# A two-helix minibinder against a Deinococcus response regulator

A histidine marks this site, set on a helix beside a phenylalanine and one turn from a tyrosine. The target is a response regulator from Deinococcus, possibly just one domain of it, and the binder has 63 residues. All structures and changes in binding described here come from computation, not measurement.

Target sequence: MPQIFIVDDSISVRKALEITFKRHSLDSFSAISAEQALETLAGDPHFDLMMADVIMPGMSGLDLCSELRRDARFDGRPIVLMSGNVDDNIRRQAREVGANGVLRKPFSPDELIPMVEGLLRAAEAAAAPVEAPTPEPVQPEPVQPQPTQPAAHHAPSELERLVAEYRRRGDVEDLIVVDAQGQIVLPSGDAGAPGAAQRLPMYARHFVATASVIGQHLLGDELQAVTLRYAGREAIFHPLGGLLVIAVTRADLKTLN

Starting design: SERERKKREIRKMAVDLKEKNEEHLEFLEITKDMNHEERGPQIEFVKGQIKIVEDLIKSIDNS

In silico complex, binder last:
Amino acid sequence: MPQIFIVDDSISVRKALEITFKRHSLDSFSAISAEQALETLAGDPHFDLMMADVIMPGMSGLDLCSELRRDARFDGRPIVLMSGNVDDNIRRQAREVGANGVLRKPFSPDELIPMVEGLLRAAEAAAAPVEAPTPEPVQPEPVQPQPTQPAAHHAPSELERLVAEYRRRGDVEDLIVVDAQGQIVLPSGDAGAPGAAQRLPMYARHFVATASVIGQHLLGDELQAVTLRYAGREAIFHPLGGLLVIAVTRADLKTLN
Amino acid sequence: SERERKKREIRKMAVDLKEKNEEHLEFLEITKDMNHEERGPQIEFVKGQIKIVEDLIKSIDNS
């Protein structure tokens, strides 16, 4: 069972993470400070992933991550930073010290668990070099005629078309794409971190999930999008396979004259 | 029948959604002592979603 090392000075955060991880078949242990974390690792260095708060009394989570990246014992071990404020500066600093991700507090289990599981899978794949070179020429996939390709084959084509439509508009204030793990994959990287749309994914996921049930139950149909119209803006949420496209546009620019 | 199977599938979707919302609410409530401006609004939002999903489950059961 994977071991998550939690480093956070808040008792409530450590407790909430421990409960959540246990529900999702992840084990955990914790430290109240970066200094205590280093002391713990001096005695027993085993963990599969670390979650560390950025702001702690004494040594910061950024400093802790930097220390661990200089220690070959923890090579390849994912480190996720947690912060109440996540902007381009924090994302850049996290990358510079070698962190694998940043979670903005408060976050939900739906954001937390996919990210943690994805990083654990990636670390396992990197730690198994003998399997990487085997191209499996024979994949006698018992082809399920209906479920075609993995969603990636269809989603990128539909995704590219939708993104292009928004990019041609002159009224788009923000456009992001979020994956199932909560990571922004368009705009790519920290250079494209948008403004207000970055705080929408948690709410957008709830609206999309609920609207999908309503559509199937009451209308017998599949949800295509959710549109929230405000006096000066629209927020549009497009579920596409495991992706979520979020656009924020100015509503009715002509009437603003 | 197909109708009954589809009803069970939609009901499962709604129940799963309710359970995810309840886990999210518990997480937010356990961390209630964190002084973060977005936490309060998120609690109220998730509570509202749970009520909507509960009403949907009732609607499915009565269909």

Each trial makes substitutions in the running best binder, initially the starting design, which has no reliable placement on the target.

## The first helix and its neighbour

Trial 1 changes histidine 24 to phenylalanine, threonine 31 to tyrosine and glutamate 38 to phenylalanine, and the variant is predicted to bind less avidly than the running best. Aromatic rings added to both helices yield no dependable pose, so contacts cannot explain the loss.

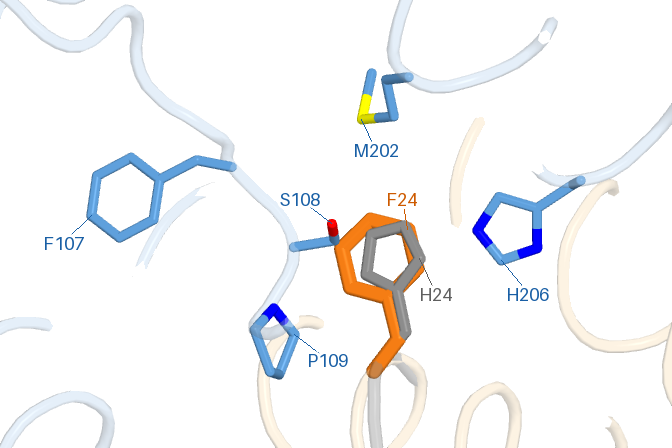
Histidine 24 to phenylalanine near target Pro109, Met202 and His206, with the old side chain gray, the new one orange and target residues blue. Each close-up shows one of several predicted models, with close polar atoms joined by dashes; the text follows the consensus of the predictions, so the two can differ.

In trial 2, changing lysine 20 to threonine and aspartate 33 to glutamate appears to leave the modelled binder worse at binding. The first helix loses a positive charge, and its placement stays uncertain.

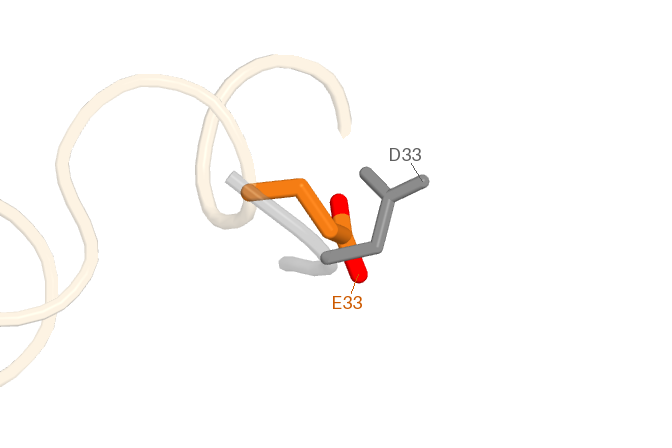
Aspartate 33 to glutamate, with the old binder overlaid on the new pose and no target residue near enough to draw.

Trial 3 changes asparagine 21 to serine, glutamate 23 to leucine and histidine 24 to phenylalanine, which lowers predicted affinity. The middle of the first helix becomes more hydrophobic without finding a definite site.

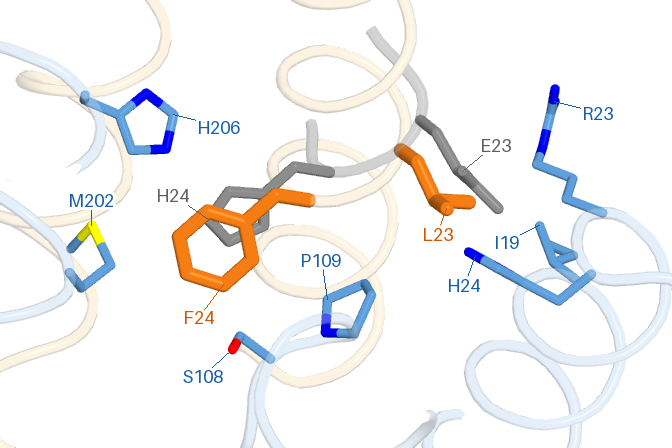
Histidine 24 to phenylalanine and glutamate 23 to leucine, near target Arg23, His24, Pro109 and His206.

Trial 4's variant, asparagine 21 to glutamate with histidine 24 to tryptophan, is expected to bind less avidly. An added charge and a larger ring in that stretch leave the pose unresolved.

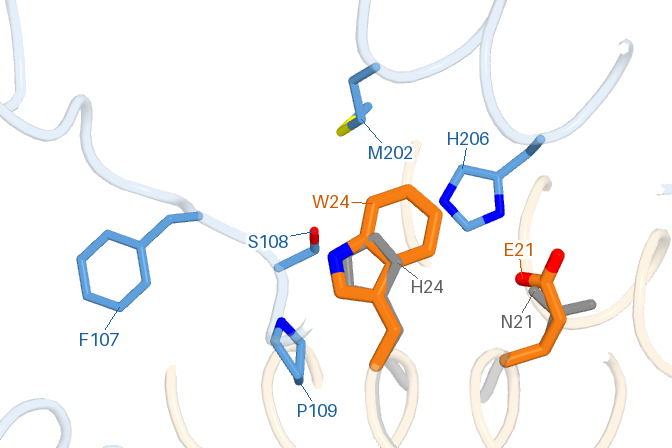
Histidine 24 to tryptophan and asparagine 21 to glutamate, near target Pro109, Met202 and His206.

In trial 5, phenylalanine 27 to leucine with threonine 31 to tryptophan appears to worsen modelled binding. Aromatic bulk moves one turn along the first helix, with no trustworthy contacts to interpret.

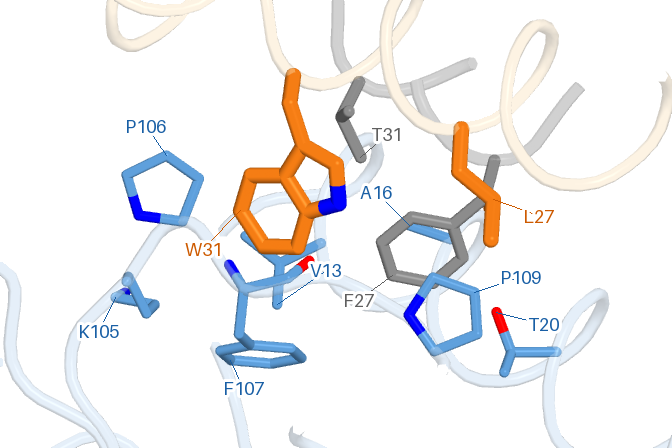
Phenylalanine 27 to leucine and threonine 31 to tryptophan, near target Val13, Ala16, Pro106 and Phe107.

Trial 6 changes leucine 56 to glutamine and serine 59 to threonine, lowering computed affinity. The second helix gives up a hydrophobic side chain, and the binder still lacks a clear placement. None of these substitutions is kept, so the starting design remains the running best.

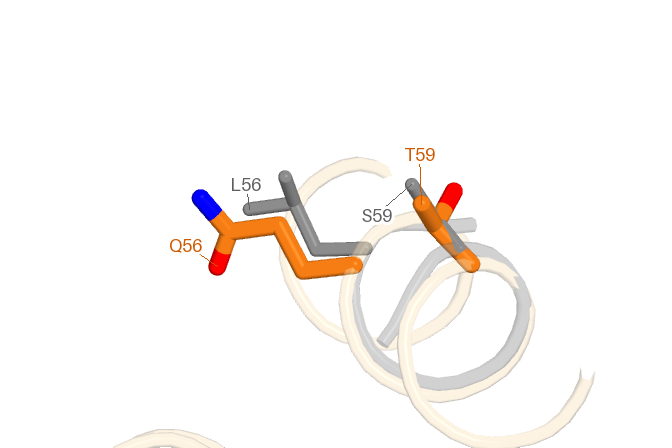
Leucine 56 to glutamine and serine 59 to threonine, with the old binder overlaid on the new pose and no target residue within drawing range.

## The helix junction and the edges of the site

Trial 7 changes methionine 34 to glutamate and glutamate 44 to lysine, and the variant is predicted to bind more avidly. A credible pose emerges, with binder Glu34, at the end of the first helix, hydrogen bonding to target Ser10 and resting against target Val13. Binder Lys44 makes no persistent contact. A carboxylate suits a serine hydroxyl, but either substitution could be responsible, and both carry forward.

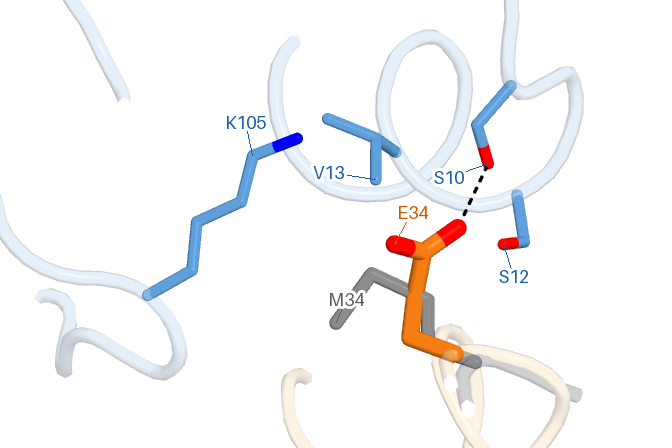
Methionine 34 to glutamate, near target Ser10, Ser12, Val13 and Lys105.

In trial 8, isoleucine 10 to methionine with glutamate 23 to asparagine appears to leave the modelled binder far worse at binding. Beforehand, binder Ile10 lies against target Gln216 and His217, while binder Glu23 forms a salt bridge with target Arg23 and a hydrogen bond with target His24. Afterwards the pose is uncertain. Neutral asparagine cannot keep the salt bridge, a plausible cause that the trial does not isolate.

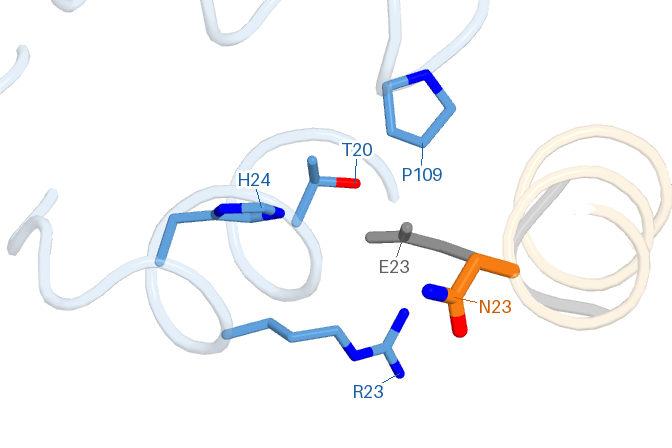
Glutamate 23 to asparagine, near target Thr20, Arg23, His24 and Pro109.

Trial 9 changes arginine 39 to tyrosine, glutamine 42 to leucine and isoleucine 60 to asparagine, raising predicted affinity. On the binder's second helix, Tyr39 settles against target Pro106, which arginine only grazes. Binder Leu42 also reaches that proline while retaining contact with target Met202 and Tyr203, and binder Asn60 stays against target His217. A ring and an aliphatic chain probably suit the nonpolar patch around the proline, though the credit cannot be divided.

Elsewhere, binder His24 gains a hydrogen bond to target His206, and binder Glu38 a salt bridge to target Arg104, while binder Leu17 and His36 lose some packing. All three substitutions carry forward.

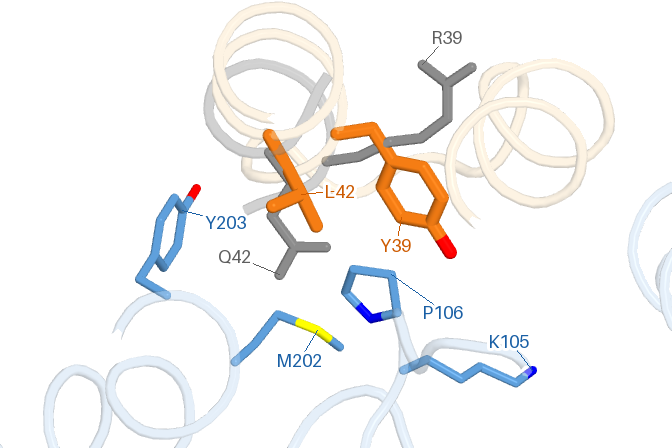
Glutamine 42 to leucine and arginine 39 to tyrosine, near target Pro106, Met202 and Tyr203.

Trial 10 changes isoleucine 10 to valine, methionine 13 to lysine and serine 59 to aspartate, and the variant is expected to bind about as well as the running best. Valine keeps isoleucine's partners, lysine trades packing against target Val213 and Gln216 for a hydrogen bond to the latter, and aspartate preserves a hydrogen bond to target His217. This edge may be tolerant, or the effects may cancel. The running best stands.

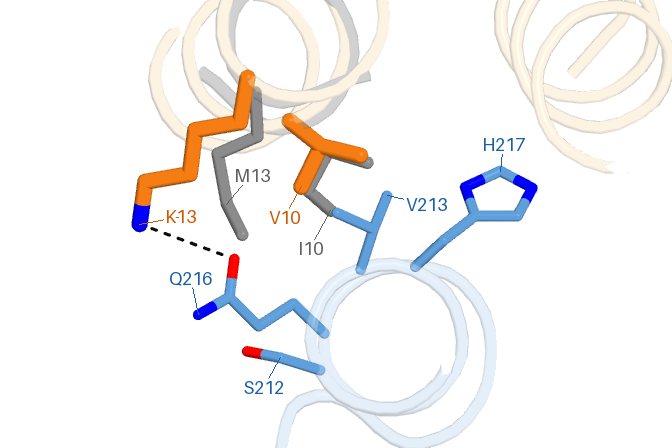
Isoleucine 10 to valine and methionine 13 to lysine, near target Val213, Gln216 and His217.

In trial 11, lysine 20 to asparagine with phenylalanine 27 to asparagine appears to make modelled binding far worse. In the running best, Lys20 only brushes target Asp110, whereas Phe27 nestles among target Ala16, Leu17, Phe107 and Pro109. The variant has no dependable pose, probably because a small amide cannot fill that hydrophobic pocket, although the lost lysine may contribute.

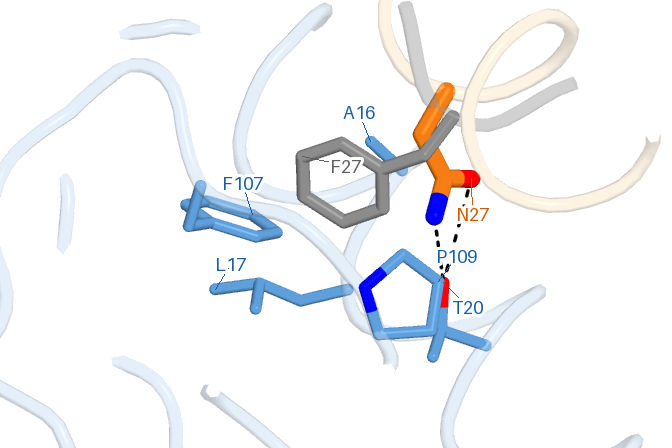
Phenylalanine 27 to asparagine, near target Ala16, Leu17, Phe107 and Pro109.

Trial 12 changes histidine 36 to proline and serine 59 to aspartate, raising computed affinity. Neither residue at binder position 36 steadily touches the target, and aspartate, like serine, packs against and hydrogen bonds to target His217. Binder Ile30 gains contact with target Ser12. Proline may stabilise the start of the second helix, and a carboxylate may suit histidine, but the contacts explain little and the same aspartate accompanies no net gain in trial 10. Both substitutions carry forward.

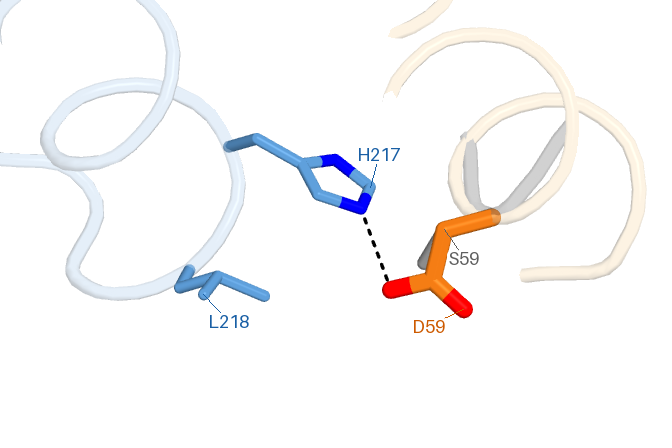
Serine 59 to aspartate, near target His217 and Leu218.

## The central face and its polar rim

Trial 13's variant, leucine 28 to serine with isoleucine 52 to phenylalanine, is predicted to bind far less avidly. Serine loses leucine's contact with target Pro106, while phenylalanine presses against target Thr210 and Ile214, which isoleucine scarcely reaches. The lost packing may outweigh the new, or the ring may crowd the interface.

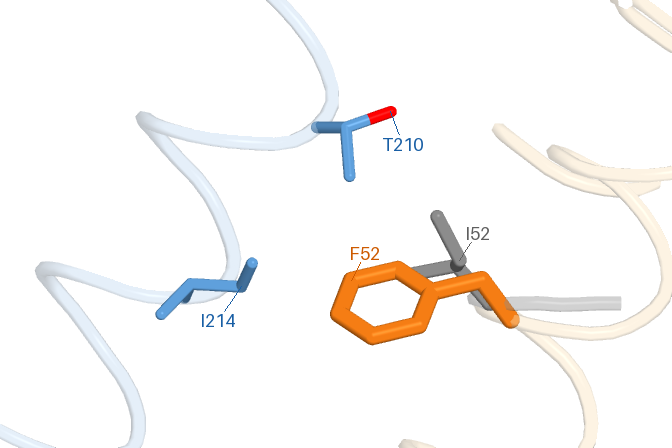
Isoleucine 52 to phenylalanine, near target Thr210 and Ile214.

In trial 14, leucine 42 to tryptophan with asparagine 60 to glutamine appears to leave the modelled binder much worse at binding. Tryptophan still meets target Met202 and Tyr203, but loses the contact with target Pro106 and the backbone hydrogen bond to that tyrosine. Glutamine stays against target His217. The indole may be too bulky here, though it is not tested alone.

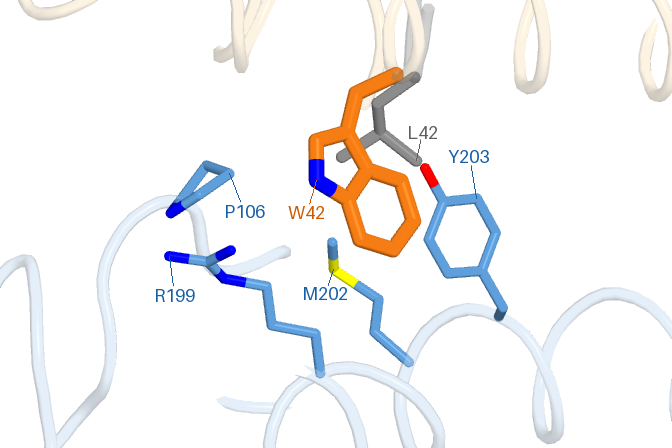
Leucine 42 to tryptophan, near target Pro106, Arg199, Met202 and Tyr203.

Trial 15 changes asparagine 21 to glutamate, phenylalanine 27 to tryptophan and asparagine 60 to isoleucine, sharply lowering predicted affinity. Glutamate keeps the hydrogen bond to target His206, and isoleucine the contact with target His217. Tryptophan exchanges target Pro109 for Thr20 and hydrogen bonds to the backbone of target Phe107. Binder Glu38 and Leu42 both lose target Pro106, suggesting that the binder shifts, perhaps to accommodate the larger ring.

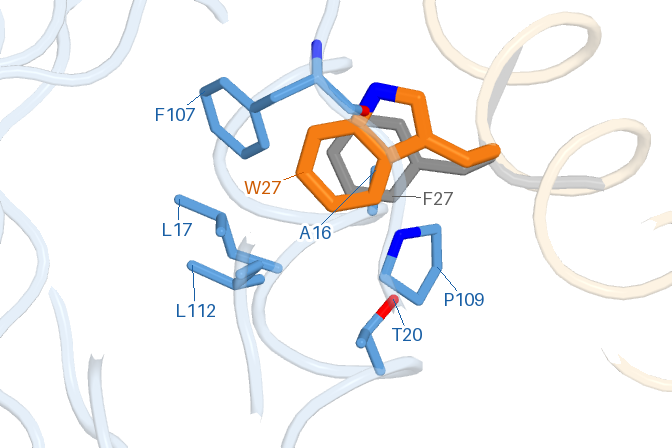
Phenylalanine 27 to tryptophan, near target Ala16, Leu17, Thr20, Phe107 and Pro109.

Trial 16's variant, histidine 24 to serine with asparagine 60 to isoleucine, is expected to bind far less avidly. Binder His24 fits among target Ser108, Pro109, Met202 and His206, hydrogen bonding to the last, while serine makes only glancing contact. Isoleucine again stays against target His217. The missing ring is the likelier cause, but every replacement of binder Asn60 accompanies a large predicted loss, so that position may also matter.

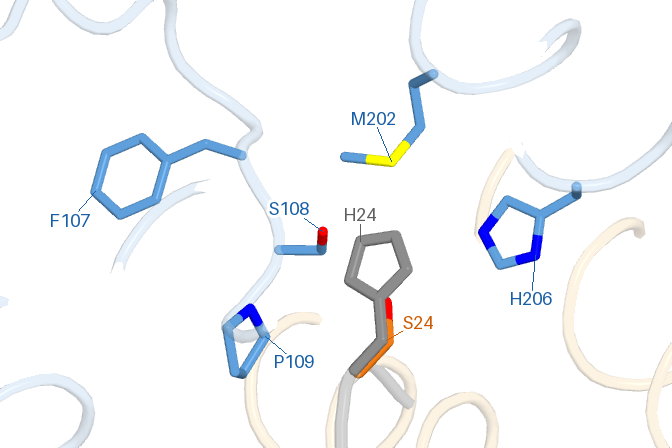
Histidine 24 to serine, near target Ser108, Pro109, Met202 and His206.

In trial 17, leucine 28 to isoleucine with glutamate 38 to methionine appears to worsen modelled binding greatly. Methionine keeps glutamate's packing but cannot form its salt bridge to target Arg104. Isoleucine, branched nearer the backbone, loses target Pro106, as does binder Leu42. Both charge and shape may contribute.

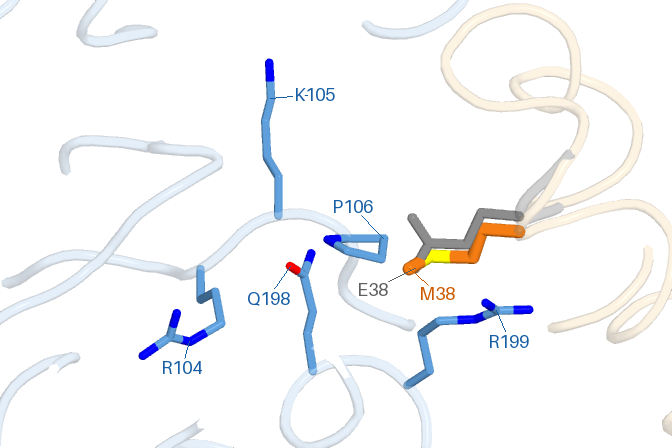
Glutamate 38 to methionine, near target Arg104, Pro106 and Arg199.

Trial 18 changes glutamate 23 to glutamine, glutamine 49 to methionine and aspartate 59 to glycine, lowering computed affinity. Binder Gln23 loses the salt bridge to target Arg23 and the hydrogen bond to target His24. Methionine replaces a hydrogen bond to target Thr210 with packing, and glycine hardly reaches target His217. New contacts from binder Thr31 and Glu34 to target Ser12 apparently do not offset these polar losses.

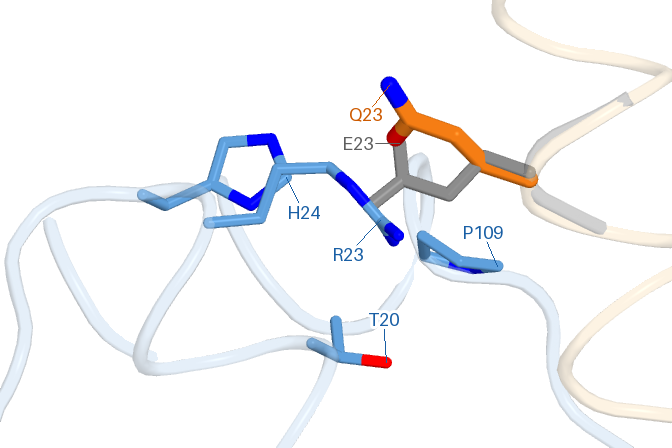
Glutamate 23 to glutamine, near target Thr20, Arg23, His24 and Pro109.

## The whole interface

The best design overall comes from trial 12 and combines the substitutions of trials 7, 9 and 12. It has a confidently modelled interface and is predicted to bind far better than the starting design.

Final design: SERERKKREIRKMAVDLKEKNEEHLEFLEITKDENPEEYGPLIKFVKGQIKIVEDLIKDNDNS

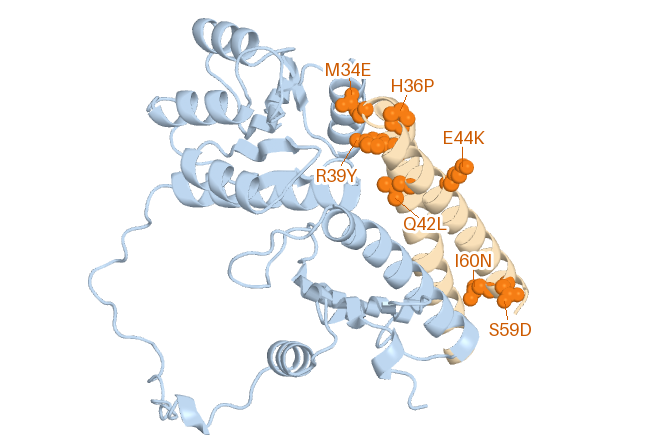
The final complex, with the target pale blue, the binder pale orange and side chains that differ from the start as orange spheres.

Because substitutions always come in groups, preferences at single positions are inferences. At the centre, the predictions favor binder Phe27 in the pocket beside target Phe107, binder His24 and Asn21 hydrogen bonding to target His206, and binder Leu28, Tyr39 and Leu42 around target Pro106. Binder Phe45 and Leu56 extend the nonpolar face along the target helix bearing Phe207 and Ile214.

Around that face, they favor acidic side chains: binder Glu23, Glu34, Glu38 and Asp59 meet target Arg23, Ser10, Arg104 and His217, respectively. Amides at binder positions 49 and 60 are also worth keeping, as are binder Pro36 and Lys44 despite their lack of steady contact. The predictions argue against neutralising the salt bridges, shrinking the rings at binder positions 24 and 27, placing tryptophan at 27 or 42, and giving up packing around target Pro106.